A surface that mixes exposed hydrophobic side chains with charged ones poses a chemical problem: a binder has to cover the greasy patches while leaving each nearby charge either paired or in water. The target here, an LmbE family protein from Sulfolobaceae, presents such a surface across its helices and loops. All structures and outcomes below are computed predictions, and real binding may differ.

Target sequence: MQKSSCMRRVLIVAPHPDDETLCCGGTIQIFKEKGYKISVIIVTDGRYGSPDDKLKGSSELIEIRRQEALRATKILGIDEVKFLNFEDSKVSEEDAENALAEFLRENDVVFSPIPFDNHPDHANIGKAVEKLYPNAYFYLIWGNTQVNWREVKFDIRKYKESKLRAINQYISQIGGLPLERFTGDYEVFWTKG

The starting design is a helical minibinder of 63 residues: MKIKTMNLKEDIEFIKGLSDKEQAEFYKKLKKENREAYLKMLVYLVPGITPEEVKEIVKKYEQ

Structure prediction before any mutation:
């Protein structure tokens, strides 16, 4: 309620539990050291994110991934985590617009999936954020893409150990994450501003 | 490194004593070599679940 507060705010928008750590685990800590309050919104419950066919879609996987995210975000120093509980793979652009609009307006810096990520949830959420907060920092998790937007890199070498520790909380995702792209010295974003 | 599975509480305490890299390798190896134990660990780490509930949930998804 106090816009005039000295506290600046960062929001990470994550389609599934783990995206916030993969994209931004080092960058989060950079902003935390600069005195920002860090919030994460995890949009979907991630229920289909398992190579184990019997766990896919289960209520047990939802809760497992929720707890994994709570452990990971605590390690990263995230101040607030909100779960919107949309069903994995069922988020439309309109759903994302309606759910995120208020939270986007409350934040000074936003990190979002890029609108043309190969995963439909990432793309739909990214399109919503691009419309409502066009100067966000956009990240890519799945696929490869070309953009004519400005590339921004954050040097996260100082935070790689704690980022790895956070990634390791996602025990249900072992063997299924694109770790080669997310364990390096830099985190890469694209921005229109 | 070979990790014996004993009871869940002792296994968790053993794992906590490992480096972050060793823990990651432990779970990766466990997932590949002993799916039942891997499932027990996943479920046990959810707060408030009893050992009996762990067994029932794991049995549901083991097969």
């Amino acid at each position: 309620m106090q816009k005039s507060s000295c506290m600046r705010r960062v929001l990470i928008v994550a389609p599934h539990p783990d995206d916030e750590t993969l994209c931004c685990g080092g960058t989060i800590q950079i902003f935390k050291e600069k005195g920002y309050k860090i919030s994460v919104i995890i949009v979907t419950d991630g229920r289909y994110g398992s190579p184990d066919d019997k766990l896919k879609g289960s209520s047990e996987l939802i809760e497992i991934r929720r707890q994994e995210a709570l452990r990971a975000t605590k390690i990263l120093g995230i101040d607030e985590v909100k779960f919107l509980n949309f069903e994995d793979s069922k988020v439309s652009e309109e759903d994302a617009e309606n759910a995120l609009a208020e939270f986007l307006r409350e934040n000074d810096v936003v990190f979002s999936p890029i609108p043309f990520d190969n995963h439909p949830d990432h793309a739909n959420i990214g399109k919503a954020v691009e419309k409502l907060y066009p100067n966000a920092y956009f990240y890519l998790i799945w696929g490869n893409t070309q953009v004519n937007w400005r590339e921004v890199k954050f040097d996260i070498r100082k935070y790689k150990e704690s980022k790895l520790r956070a990634i390791n909380q996602y025990i249900s995702q072992i063997g299924g994450l694109p770790l080669e792209r997310f364990t390096g010295d830099y985190e890469v974003f694209w921005t229109k501003g | 490194m070979k990790i014996k599975t004993m009871n869940l509480k002792e296994d968790i305490e053993f794992i906590k004593g490992l480096s972050d890299k060793e823990q990651a390798e432990f779970y990766k190896k466990l997932k590949k070599e002993n799916r039942e134990a891997y499932l027990k660990m996943l479920v046990y780490l959810v707060p408030g679940i009893t050992p009996e509930e762990v067994k029932e949930i794991v049995k549901k998804y083991e097969q």

Each step makes an edit to the template, meaning the best design so far, and is judged against it.

## Step 1: L42I

Leu42, in the binder's third helix, nestles against target Ile64, Ile171 and Ser172. When you put L42I into the binder, predicted affinity falls.

The variant cannot be placed reliably on the target. Isoleucine is the same size as leucine but branches nearer the backbone, so shape probably matters here.

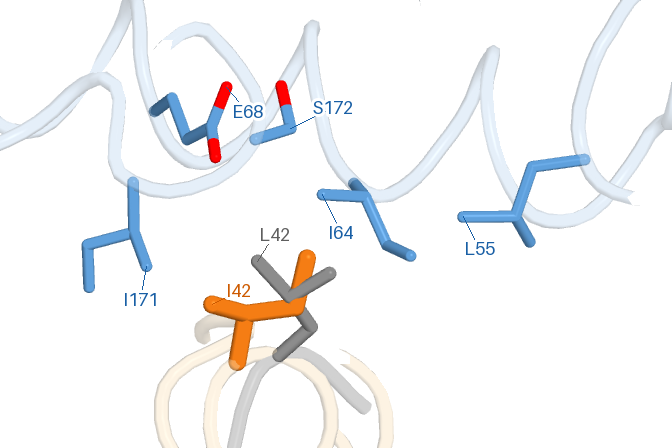
L42I is overlaid on the template's pose, with the old side chain gray, the new one orange, and target residues including Ile64, Ile171 and Ser172 blue. Only one of the repeated predictions is pictured each time, with dashes for its possible hydrogen bonds; the discussion ignores those that don't recur across predictions.

## Step 2: Y27A

Tyr27, in the binder's second helix, lies against target Ile171 and Ile174. With Y27A, the binder is expected to grip the target worse.

No dependable bound arrangement emerges. Alanine's methyl group is probably too small to cover these isoleucines as the ring does.

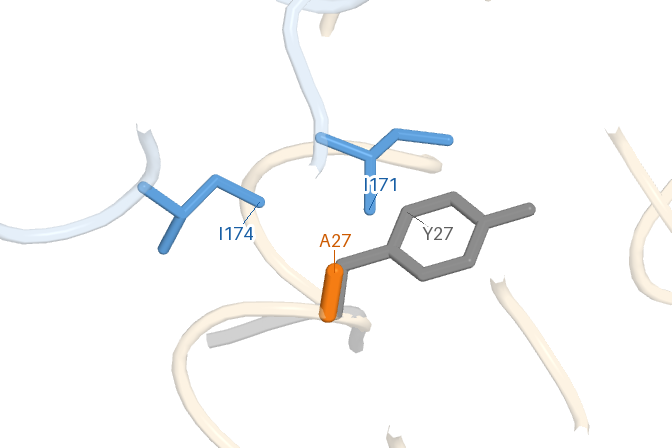
Y27A is overlaid on the template's pose beside target Ile171 and Ile174.

## Step 3: Y38E

Binder Tyr38, in the third helix, hydrogen-bonds to the backbone of target Ile171. Once Y38E is made, the modelled interaction is undermined.

The binder's position becomes uncertain. Glutamate cannot replace the hydroxyl as a hydrogen-bond donor, and its charge may sit poorly beside a hydrophobic patch.

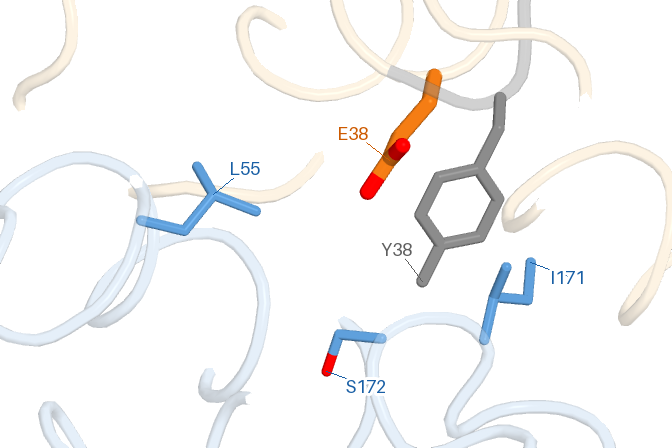
Y38E is overlaid on the template's pose near target Leu55, Ile171 and Ser172.

## Step 4: P47F

Pro47, in the loop after the binder's third helix, rests on target Gln67. Adding P47F is predicted to make binding weaker.

There is no trustworthy pose to inspect, but proline restricts the backbone, and losing it may loosen the loop.

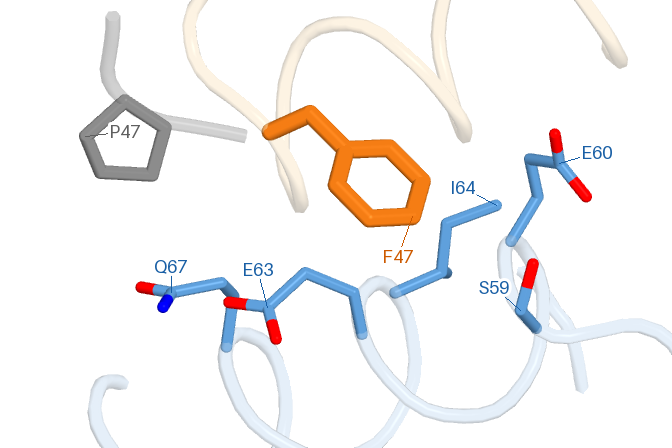
P47F is overlaid on the template's pose near target Glu63, Ile64 and Gln67.

## Step 5: P47N

The same binder proline, against target Gln67, now becomes a small polar residue. When you put P47N into the binder, computed affinity drops.

Again the placement is unreliable. Since aromatic and polar replacements both lose ground, proline's rigidity seems the likely asset. The starting design remains the template.

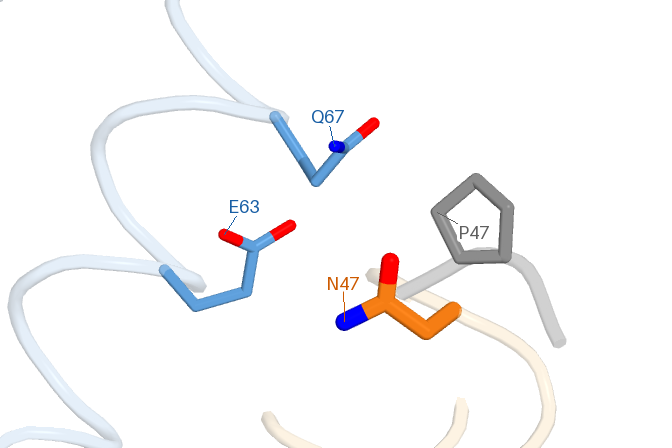
P47N is shown with target Glu63 and Gln67.

## Step 6: A24Y

Ala24, in the binder's second helix, only grazes target Asn168 and Ile174. With A24Y, the binder is predicted to grip the target far better, and the edit joins the template.

The tyrosine reaches target Ile174 and Leu179, probably burying hydrophobic surface that alanine leaves open. Elsewhere, binder Asp20 gains contact with target Leu164, while binder Val46 loses touch with target Ile64.

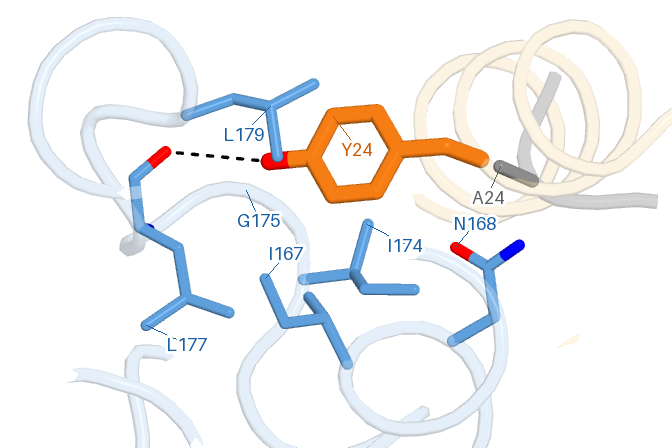
A24Y is shown among target Ile167, Asn168, Ile174 and Leu179.

## Step 7: I49R

Binder Ile49 is a loop residue with no lasting target contact. Once I49R is made, the modelled interaction is strengthened, so the template now carries A24Y/I49R.

The arginine forms a salt bridge with target Glu60, which gives up its salt bridge to binder Lys60 and its hydrogen bond to binder Tyr61. Binder Val46 now lies against target Glu63, Ile64 and Gln67. Pairing the charge from the loop may help seat that loop on the target helix.

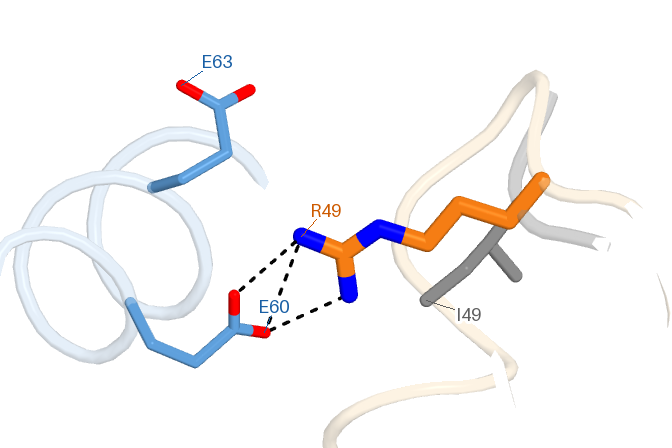
I49R is shown with target Glu60 and Glu63.

## Step 8: L42F

This edit puts a ring where binder Leu42 meets target Ile64, Ile171 and Ser172. Adding L42F is expected to make binding much weaker.

The prediction settles on no convincing complex. Phenylalanine is hydrophobic too, but is probably too broad and rigid for the space leucine fills.

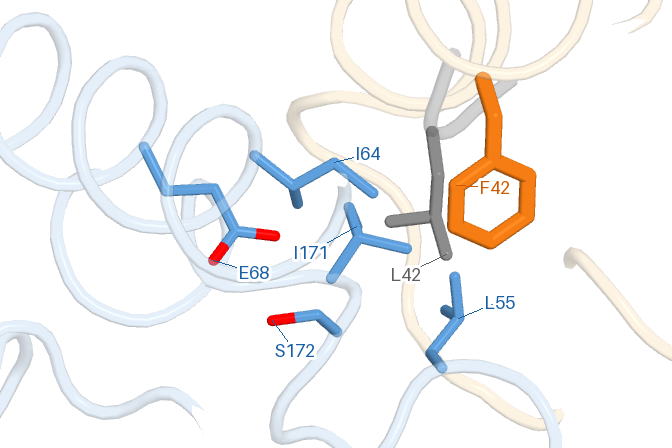
L42F is shown among target Leu55, Ile64, Ile171 and Ser172.

## Step 9: Q23S

Gln23, in the binder's second helix, just brushes target Asn168. When you put Q23S into the binder, predicted affinity falls sharply.

Serine makes no persistent contact, and the binder shifts on the target. So faint an original contact does not explain so large a loss, though serine's lower helix propensity may contribute.

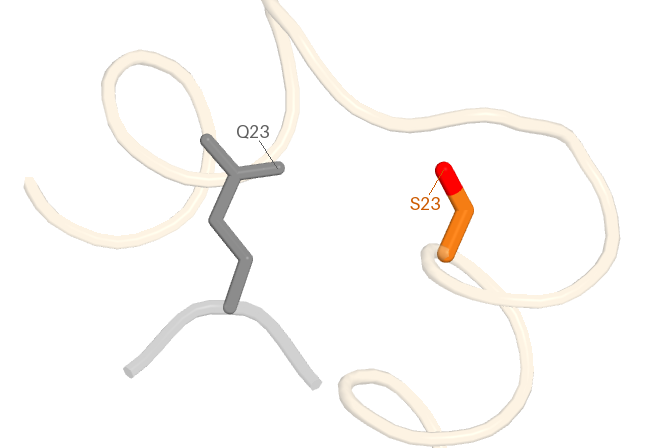
Q23S is shown with the template overlaid on the new pose and no target residue near enough to draw.

## Step 10: L45Y

Leu45, in the binder's third helix, hydrogen-bonds through its backbone to target Arg71. With L45Y, the binder's computed grip is far worse.

Tyrosine keeps that bond and adds packing against target Arg71 and Ile171, while binder Tyr61 loses contact with target Ser58. These changes do not readily account for the drop, and they show that added contacts need not mean a better fit.

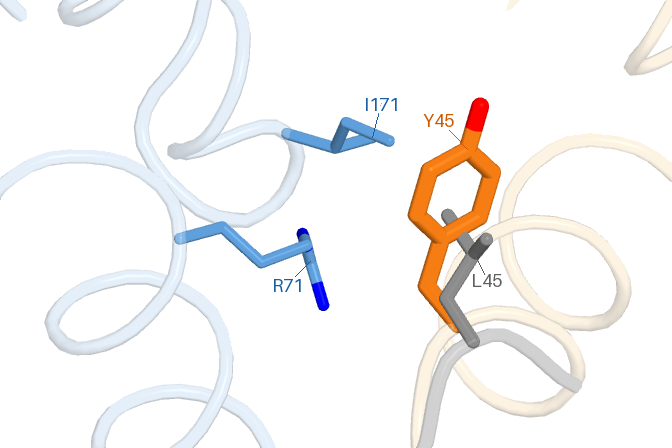
L45Y is shown with target Arg71 and Ile171.

## Step 11: L45D

Binder Leu45, with its backbone bond to target Arg71, now gives way to an acid. Once L45D is made, the predicted interaction is severely undermined.

Although aspartate could in principle pair with arginine, no reliable pose results. Taken with the tyrosine variant, this suggests that the position suits a medium-sized, helix-favoring aliphatic residue.

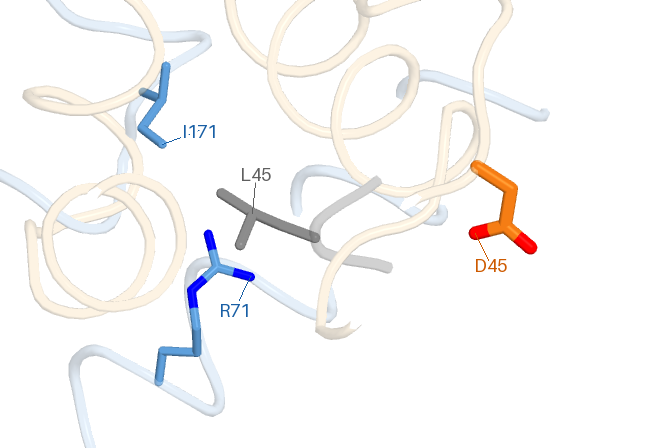
L45D is overlaid on the template's pose beside target Arg71 and Ile171.

## Step 12: L42Y

Here a ring with a hydroxyl replaces binder Leu42 against target Ile64, Ile171 and Ser172. Adding L42Y is predicted to weaken binding greatly.

Tyrosine retains those neighbors and also reaches target Leu55, but binder Val46 parts from target Glu63. Its bulk may disturb the surrounding fit. Isoleucine, phenylalanine and tyrosine together point to a preference for leucine's particular shape.

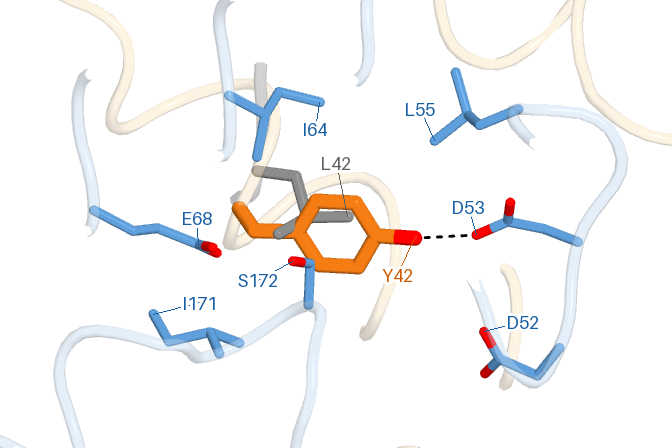
L42Y is shown among target Leu55, Ile64, Ile171 and Ser172.

## Step 13: R49P

Arg49, in the binder's loop, holds the salt bridge to target Glu60. When you put R49P into the binder, modelled affinity falls steeply.

Proline finds no steady partner. Binder Lys60 resumes its pairing with target Glu60, and binder Tyr61 loses target Ser58. The lysine apparently cannot substitute for an anchor in the loop, and proline may also strain the backbone here.

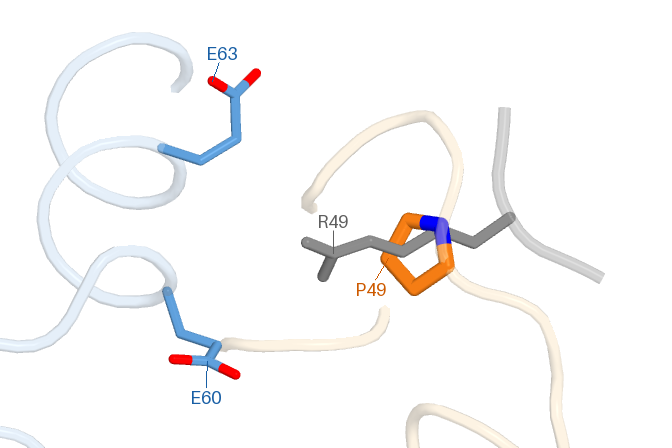
R49P is shown with target Glu60 and Glu63.

## Step 14: D11A

Asp11, in the binder's first helix, has no regular contact with the target. With D11A, the binder is expected to grip better, and the template becomes D11A/A24Y/I49R.

Alanine makes no such contact either, so the interface offers no explanation. It favors helices more than aspartate does and may steady the binder's own fold.

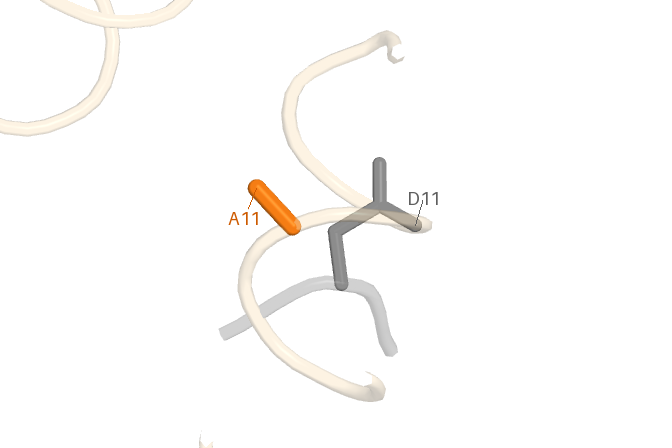
D11A is shown with the template overlaid on the new pose and no target residue within drawing range.

## Step 15: Y27F

This edit removes only the hydroxyl from binder Tyr27, which covers target Ile171 and Ile174. Once Y27F is made, the computed interaction stays about as it is in the template, which keeps its tyrosine.

Phenylalanine touches the same isoleucines. Set beside the loss with alanine, this implies that the ring does the work and the hydroxyl is dispensable.

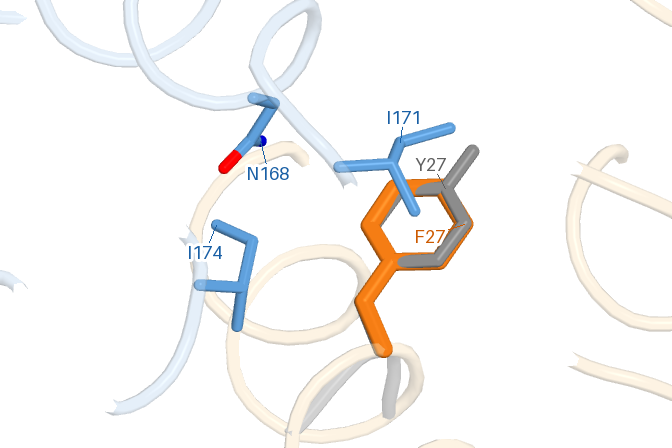
Y27F is shown with target Asn168, Ile171 and Ile174.

## Step 16: D20E

Asp20, in the binder's second helix, lies against target Leu164 and Arg165, forms a salt bridge with that arginine, and makes a backbone hydrogen bond to target Asn168. Adding D20E is predicted to make binding far weaker.

The variant has no well-defined placement. Its charge is unchanged, so the extra methylene probably upsets the local geometry.

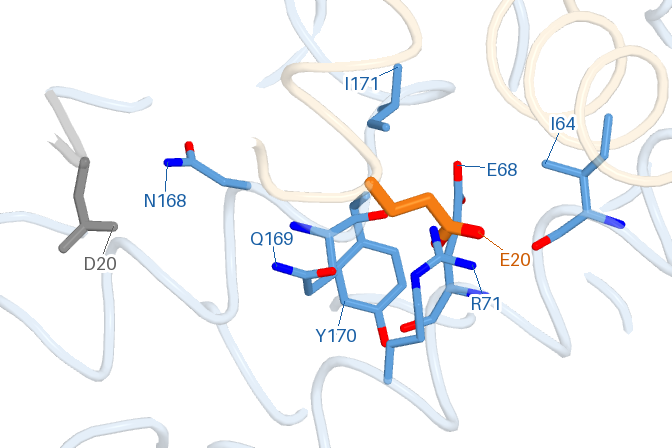
D20E is overlaid on the template's pose, with target residues including Asn168, Gln169, Tyr170 and Ile171.

## The final design and what the target wants

The best design of the series carries D11A/A24Y/I49R. It is predicted to bind far better than the start, with a confidently modelled interface.

Final sequence: MKIKTMNLKEAIEFIKGLSDKEQYEFYKKLKKENREAYLKMLVYLVPGRTPEEVKEIVKKYEQ

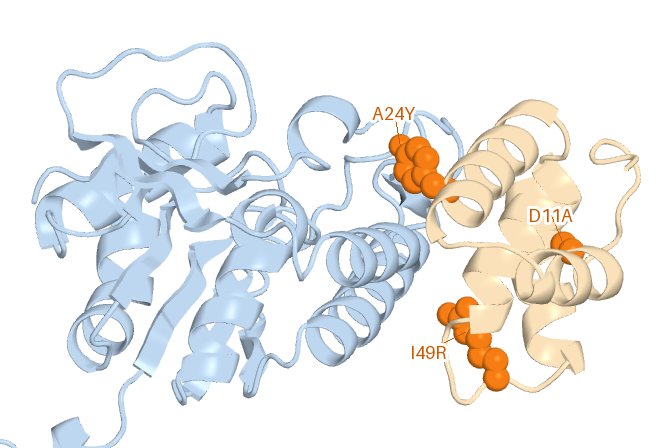
The whole final complex shows the target in pale blue and the binder in pale orange, with side chains that differ from the start as orange spheres.

The predictions favor aromatic cover from the binder's second helix. Binder Tyr24 lies over target Ile167, Ile174 and Leu179, and either tyrosine or phenylalanine at binder position 27 covers target Ile171 and Ile174. In the binder's third helix, they favor Tyr38, which both touches target Ile171 and hydrogen-bonds to its backbone, along with leucines at positions 42 and 45.

Around this hydrophobic center, they favor well-placed charges: the short binder Asp20 facing target Arg165, and the long binder Arg49 facing target Glu60. The binder's Pro47, Gln23 and Ala11 are also preferred over the alternatives tried, possibly because they support its shape.

The changes to avoid, by these predictions, are stripping the ring from position 27, putting an acid at 38 or 45, forcing rings into 42 or 45, and placing proline at 49. Even conservative swaps such as L42I and D20E lower predicted affinity, so this site appears to select for side-chain length and branching as well as charge and hydrophobicity.